Side-chain replacements in a minibinder directed at bacterial dihydrofolate reductase

The binder covered a surface of bacterial dihydrofolate reductase formed by two helices and the loops beside them. Leucines, prolines and a tyrosine gave this surface a nonpolar character, while several lysines and arginines offered both positive charges and long aliphatic stems to pack against. The binder was a helical miniprotein of 63 residues.

Target sequence: MIISFVVAVAQNGVIGSHNDLPFYIPEDLRHFKKLTEGRTVLMGRNTFNSILKRLGKPLPNRKNVVVTHDLNFHQEGVIVFHSLEEALKQLEKDTDELMIAGGAQIYKQLVDLGQVDRIYMTHVHKKVEGDIMFPELDLSKWKKFDEERHEEFTWTTYDRI

Starting binder sequence: MTDEEIAKERKEFEEIWEKGLKEIKAAGSEEERERLKKELIEKLKNFPMLDLIGEDEVLKDAN

Backbone model:
Amino acid sequence: MIISFVVAVAQNGVIGSHNDLPFYIPEDLRHFKKLTEGRTVLMGRNTFNSILKRLGKPLPNRKNVVVTHDLNFHQEGVIVFHSLEEALKQLEKDTDELMIAGGAQIYKQLVDLGQVDRIYMTHVHKKVEGDIMFPELDLSKWKKFDEERHEEFTWTTYDRI
Amino acid sequence: MTDEEIAKERKEFEEIWEKGLKEIKAAGSEEERERLKKELIEKLKNFPMLDLIGEDEVLKDAN
Repeated sequence: MIISFVVAVAQNGVIGSHNDLPFYIPEDLRHFKKLTEGRTVLMGRNTFNSILKRLGKPLPNRKNVVVTHDLNFHQEGVIVFHSLEEALKQLEKDTDELMIAGGAQIYKQLVDLGQVDRIYMTHVHKKVEGDIMFPELDLSKWKKFDEERHEEFTWTTYDRI
Repeated sequence: MTDEEIAKERKEFEEIWEKGLKEIKAAGSEEERERLKKELIEKLKNFPMLDLIGEDEVLKDAN
């Protein structure tokens, strides 16, 4: 199973603020949809709550997986696991590529375990206010596979060396 | 954006979407139906929700 991050990061490392997206880039939202549509998307509870606030429902045309310690959490159309370890064990059986949509705690756990194979990173060309940060990553262990530069952002794909 | 502003934006999106589907379903010709589909997408083009769910999801129940 390939484990891939999908994340937009500001110049100052911010990825979120009070359960809201810290920036609006339409091209990047369409890019996220293109990368994740038809695939399994794993996220934490706070990230999923932000999706529900904005859409009123889970992400359409994707297998929505939520990892949460809340044993009573249930949502129609969502597969729930109560640990990241159990989620990875079960998903490995029938998932070719697992798309990780955050939040920061899920990214950090997978980085700490060394279980990230690819990063689809949007480098946003500005600093933004926010309290949710992308975890520190030793980029010397990562190779740029592909890069597409735009005026306000750059899409970079990193493969683990 | 606050939670209240996000909820208002979603509600506006859903109201435009529901009204647009109703108009498309009531269309008297295929040409009018296709024109109304394009108009609906144009009305929704500046909402983040359209970028996240896609035009195909919006129009799936229009036929």

All structures and effects described here came from a prediction model and its scoring of the interface, without experimental confirmation.

In the starting model, helix 1 of the binder lay along target residues Lys53 to Gly56, which it contacted through Asp3, Ile6, Glu9 and Arg10. Helix 3 placed Pro48, Met49, Leu52 and Ile53 against a patch that included target Tyr24, Leu29, Leu55 and Pro60. Binder Asp51, also in helix 3, and Glu57, in helix 4, paired with target Arg30 and Lys57, respectively. Each step introduced one or more replacements into the best design so far, termed the reference, and was judged against it.

1. The replacement N46V ranked worse than the starting design and was not retained. Asn46, in a binder loop, had only grazed target Tyr24, and valine made no persistent contact with the target. So small a change in contacts did not explain the result. A β-branched residue may have suited the loop less well than asparagine, which adopts turn conformations readily.

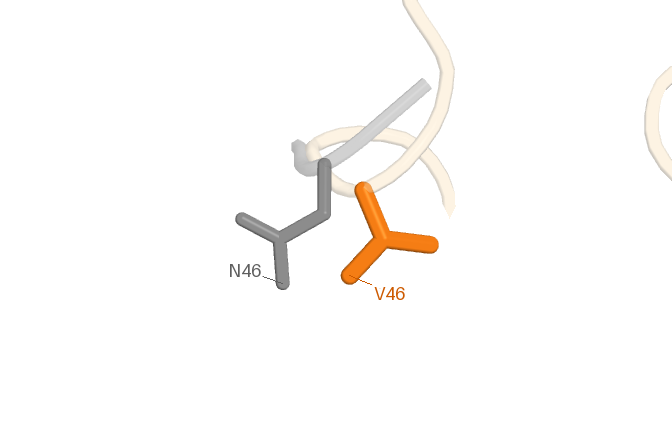
Close-up of N46V, with the old side chain in gray and the new one in orange; target residues, otherwise blue, are too distant to be drawn. These views use one predicted model apiece and draw its polar contacts as dashes; the discussion ignores those that don't recur across predictions.

2. With L52M the modelled interface improved, and this design became the reference. Binder Leu52, in helix 3, had rested against target Leu29 and Leu55 while its backbone formed a hydrogen bond with target Arg62. Methionine preserved these interactions and also reached target Arg54. Its longer, unbranched side chain probably extended the packing while remaining compatible with the nonpolar surroundings.

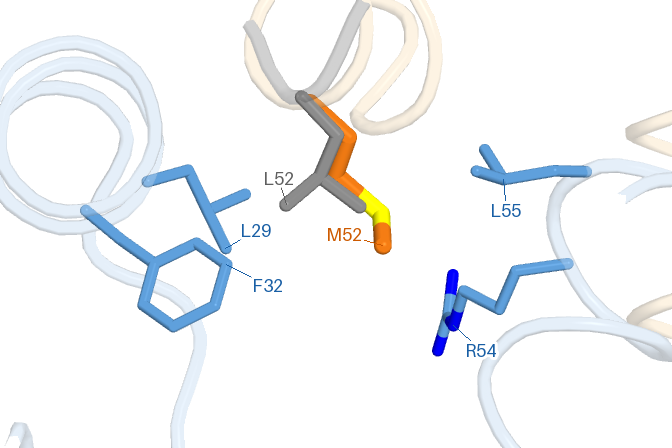
L52M shown with target Leu29, Phe32, Arg54 and Leu55.

3. The double replacement R10Y/E14D was far inferior by the score, leaving the reference unchanged. In helix 1 of the binder, Arg10 had donated a hydrogen bond to the backbone of target Lys53 and lain against target Arg54, Leu55 and Gly56, whereas Glu14 had only brushed target Leu55. The variant could not be placed on the target with confidence, so its contacts were unknown. Loss of the arginine seemed the likelier cause, but aspartate is also a poorer helix former than glutamate, and the two effects were not separated.

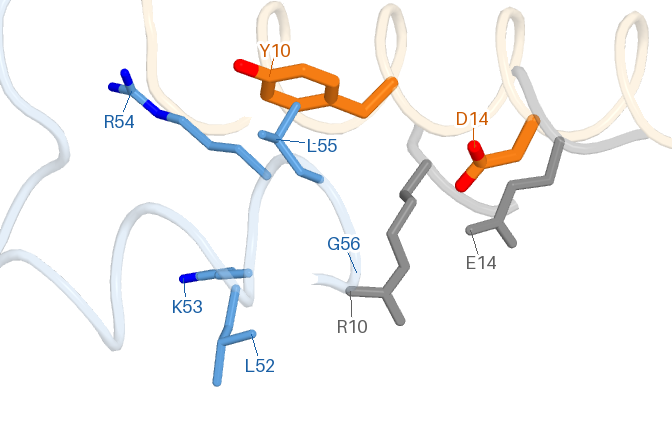
R10Y/E14D beside target Leu52, Lys53, Arg54, Leu55 and Gly56.

4. Predicted affinity decreased sharply with R10H/M52Q, and the pair was discarded. No reliable binding arrangement emerged. Histidine was probably too short to reproduce the hydrogen bond from binder Arg10 to the backbone of target Lys53, while glutamine put a polar amide where binder Met52 had met target Leu29, Arg54 and Leu55. Either replacement, or both together, could have been responsible.

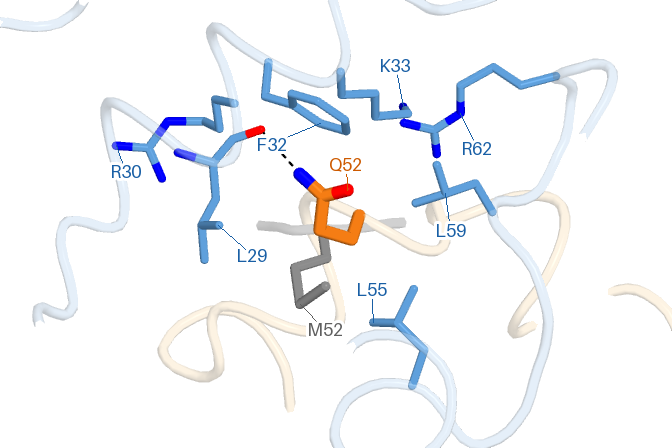
M52Q among target Leu29, Arg30, Phe32, Lys33, Leu55, Leu59 and Arg62.

5. M52F ranked worse, so methionine stayed. Phenylalanine maintained the packing against target Leu29, Arg54 and Leu55 and the backbone hydrogen bond to target Arg62, and it even added a contact with target Leu21. The contacts alone therefore did not account for the decline. A rigid ring may have fitted this space less comfortably than a flexible chain, despite touching more of the target.

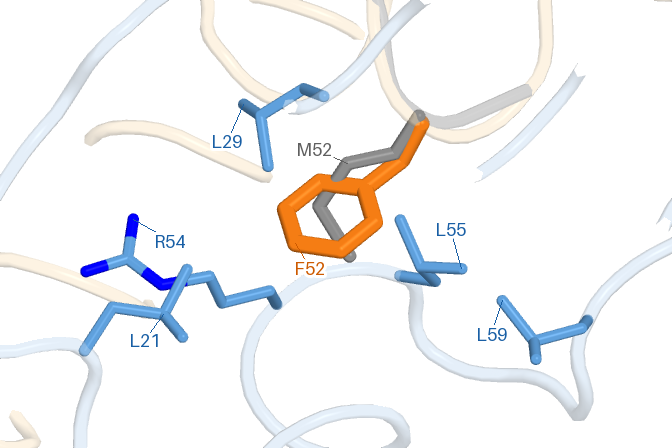
M52F with target Leu21, Leu29, Arg54, Leu55 and Leu59.

6. The modelled interface deteriorated with E57D, which was not carried forward. Glu57, in binder helix 4, had formed a salt bridge with target Lys57, packed against Pro60 and hydrogen-bonded to Asn61. The shorter aspartate kept the hydrogen bond but paired with target Lys33 instead, close to the like charge of target Glu37. Elsewhere, binder Met49 gained contact with target Arg54, and binder Ile53 lost contact with target Pro60. Charge repulsion and poorer coverage of the proline plausibly outweighed the new interactions.

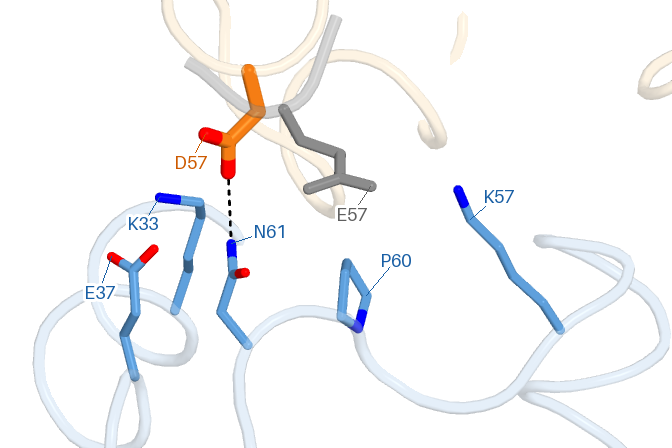
E57D and the surrounding target residues Lys33, Glu37, Lys57, Pro60 and Asn61.

7. M49W was expected to hurt binding severely and was rejected. Met49, in binder helix 3, had lain against target Leu55, whereas the tryptophan variant yielded no trustworthy model of the complex. The bulky indole may have prevented the helix from seating, although there were no dependable contacts with which to check this.

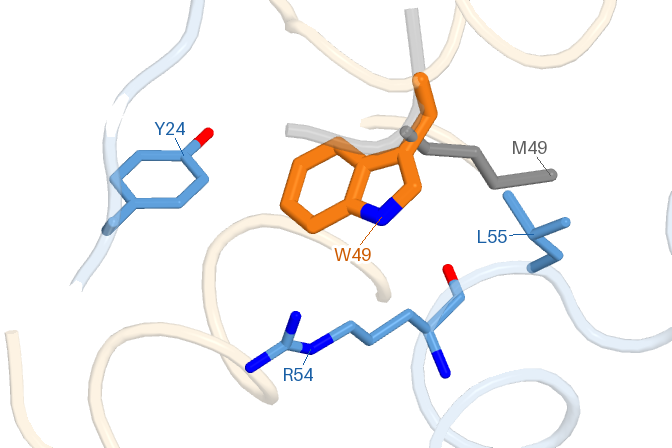
M49W near target Tyr24, Arg54 and Leu55.

8. The combination M1Q/K8A was superior by the score, and both replacements entered the reference. At the binder's amino terminus, Met1 had made only marginal contact with target Asp20 and Arg54, whereas glutamine formed a hydrogen bond to that arginine. Position 8, in helix 1, had no sustained contact with the target as either lysine or alanine. The new hydrogen bond offered one explanation and the high helix propensity of alanine another, but neither replacement was tested alone.

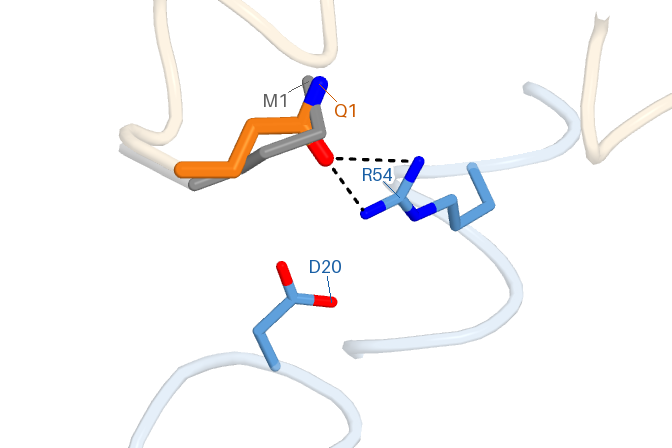
M1Q alongside target Asp20 and Arg54.

9. D51E decreased the predicted affinity, and the reference stood. Asp51, in binder helix 3, had hydrogen-bonded to target Tyr24, packed against target Pro26, Leu29 and Arg30, and formed a salt bridge with the last of these. Glutamate retained the packing and the salt bridge but lost the hydrogen bond. The extra methylene apparently carried the carboxylate away from a position where it could serve both the tyrosine and the arginine.

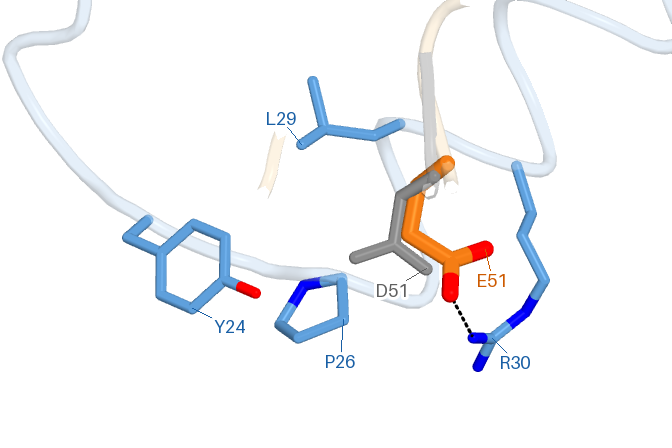
D51E with target Tyr24, Pro26, Leu29 and Arg30.

10. The variant E9D/P48D ranked worse and was set aside. Shortening binder Glu9 removed its salt bridge from helix 1 to target Arg54 and left no lasting contact in its place. In helix 3, Asp48 packed against target Tyr24, as the proline had, and formed its own salt bridge with Arg54. The charge pair had thus moved from one binder helix to another. The cost could have come from weaker attachment of helix 1, from placing a carboxylate beside a nonpolar patch, or from both.

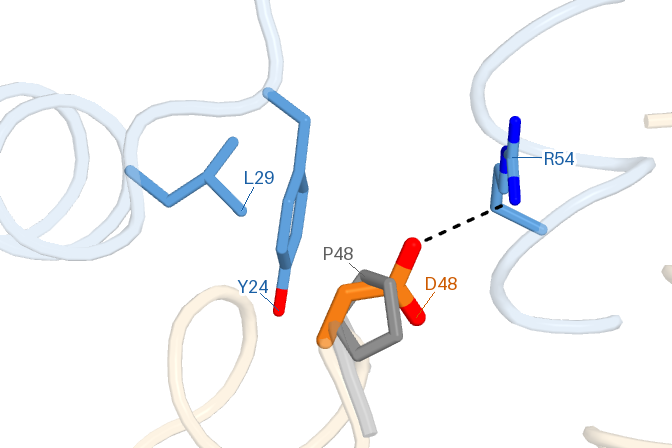
P48D next to target Tyr24, Leu29 and Arg54.

11. N46D left the ranking essentially unchanged, and the reference kept its asparagine. Both residues made only glancing contact with target Tyr24 from the binder loop. Aspartate resembles asparagine in shape and backbone preferences, so its tolerance, set against the result for valine, suggested that loop geometry mattered more here than charge.

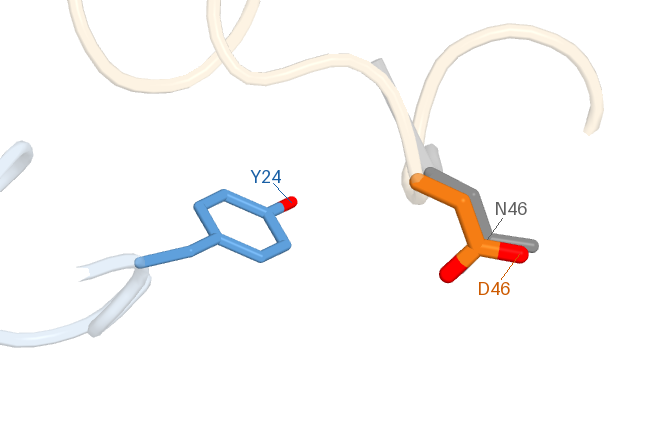
N46D and target Tyr24.

12. Predicted affinity increased with P48M, which was adopted into the reference. In the preceding reference, binder Pro48 had packed only against target Tyr24. Methionine kept that contact and extended to target Leu21, Leu29 and Arg54, although binder Asp51 ceased to pack against target Arg30 while retaining its salt bridge. As at position 52, a flexible nonpolar chain appeared to cover surface that a shorter residue had left unused.

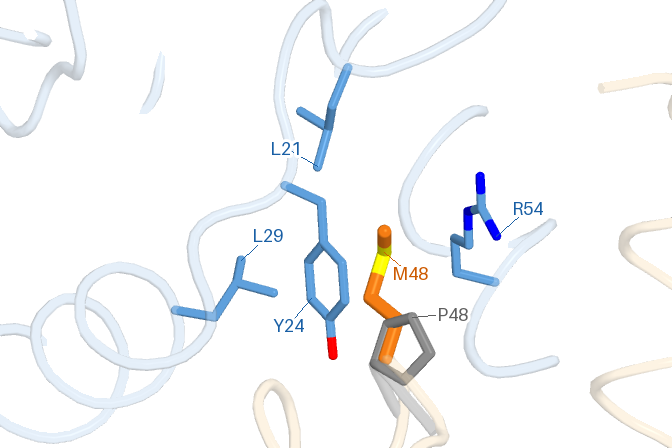
P48M among target Leu21, Tyr24, Leu29 and Arg54.

13. With G54S the modelled interface deteriorated greatly, and glycine was kept. Gly54, in the binder loop between helices 3 and 4, had scarcely reached target Lys33. Serine packed against this lysine, but binder Asp56 lost its salbridge-forming contact with it and also moved away from the like charge of target Glu37. These mixed changes hardly explained so large a decline. The turn may have required a backbone conformation that glycine adopts easily, so that even a small side chain disturbed the start of helix 4.

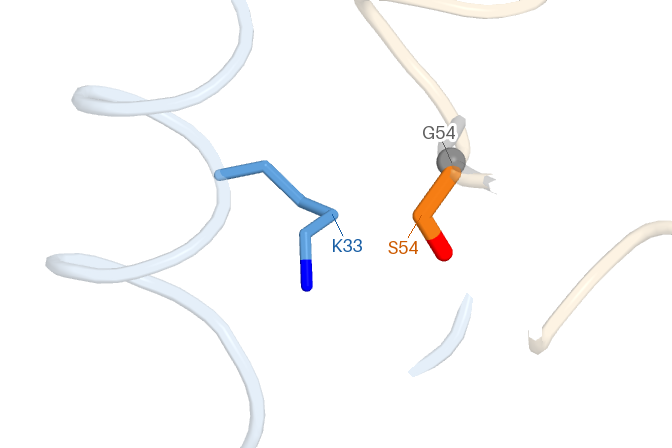
G54S beside target Lys33.

14. E57M was inferior by the score and was not kept. Methionine still lay against target Pro60, but it could reproduce neither the salt bridge from binder Glu57 to target Lys57 nor the hydrogen bond to target Asn61. Together with E57D, this suggested that the position needed both the carboxylate and the reach of glutamate.

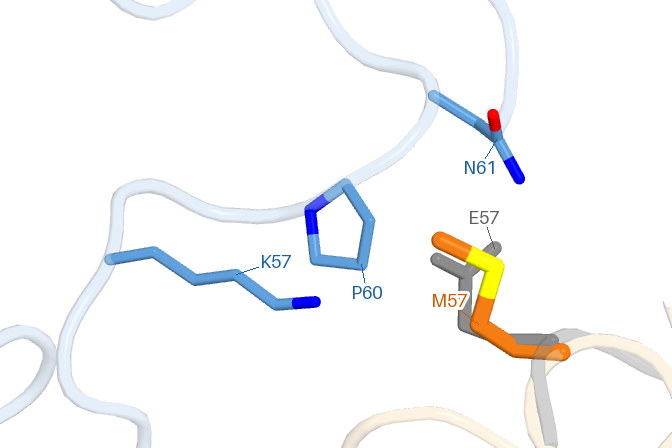
E57M with target Lys57, Pro60 and Asn61.

15. M52F, now introduced into a reference containing Gln1, Ala8 and Met48, again ranked worse and was dropped. Binder Met52 had packed against target Leu29, Arg54 and Leu55, its backbone hydrogen bond to target Arg62 being no longer evident. Phenylalanine held the two leucines but lost Arg54, and this time it gained no packing against target Leu21. A decline in both backgrounds supported the inference that the site preferred a flexible chain to an aromatic ring.

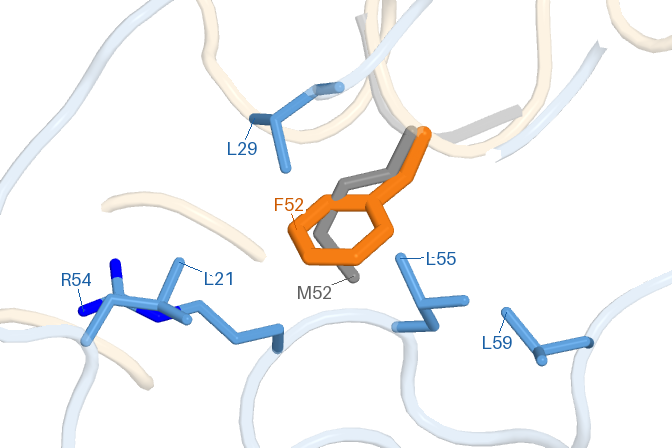
M52F viewed with target Leu21, Leu29, Arg54, Leu55 and Leu59.

16. Repeated in the presence of binder Met48, D51E was once more expected to hurt binding, so aspartate remained. Glutamate kept the salt bridge with target Arg30 and restored packing against it, but the hydrogen bond to target Tyr24 disappeared again. Binder Met48 also lost contact with target Leu21. Since the missing hydrogen bond was common to both tests, it was the most plausible cause.

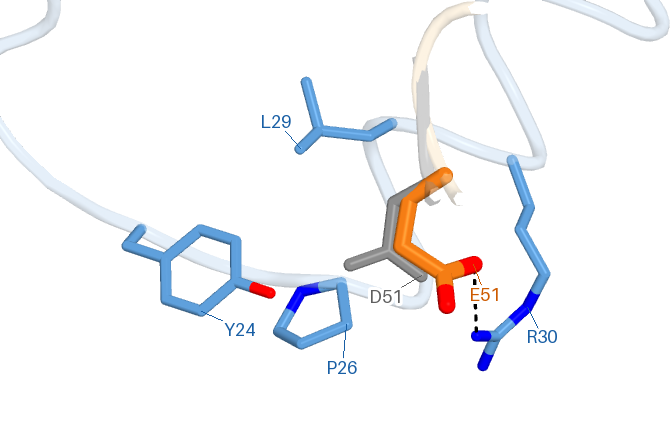
D51E viewed with target Tyr24, Pro26, Leu29 and Arg30.

The best design overall was the reference established in step 12, which carried M1Q/K8A/P48M/L52M. It ranked far better than the starting design, and its interface was predicted with confidence.

Final binder sequence: QTDEEIAAERKEFEEIWEKGLKEIKAAGSEEERERLKKELIEKLKNFMMLDMIGEDEVLKDAN

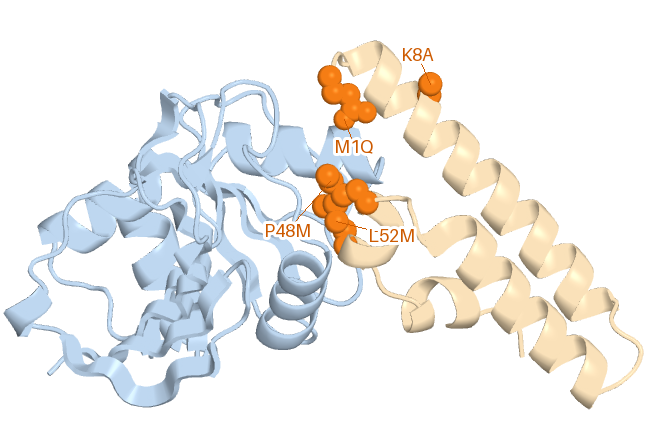
The whole final complex, with the target in pale blue, the binder in pale orange and the side chains of M1Q/K8A/P48M/L52M as orange spheres.

Taken together, the predictions favored a nonpolar face on binder helix 3, made of Met48, Met49, Met52 and Ile53, covering target Leu21, Tyr24, Leu29, Arg54, Leu55 and Pro60. Flexible methionine was the best residue tried at positions 48 and 52, and each gain was shown by a single replacement. Around this face, the preferred acidic residues had particular lengths: aspartate at binder position 51 for target Tyr24 and Arg30, and glutamate at position 57 for target Lys57 and Asn61. Binder Gln1, Asp3, Ile6 and Arg10 held the target segment from Lys53 to Gly56, and binder Asp56 paired with target Lys33, although none of these contributions was isolated.

The predictions disfavored tryptophan at binder position 49, phenylalanine at 52, valine at 46, exchanges between aspartate and glutamate at 51 or 57, and removal of the charge at 57. They also argued for keeping Gly54 and, less directly, Arg10, which was replaced only in pairs that both ranked far worse. Added contacts appeared most useful when they came from an adaptable side chain and left the existing hydrogen bonds, salt bridges and turns intact.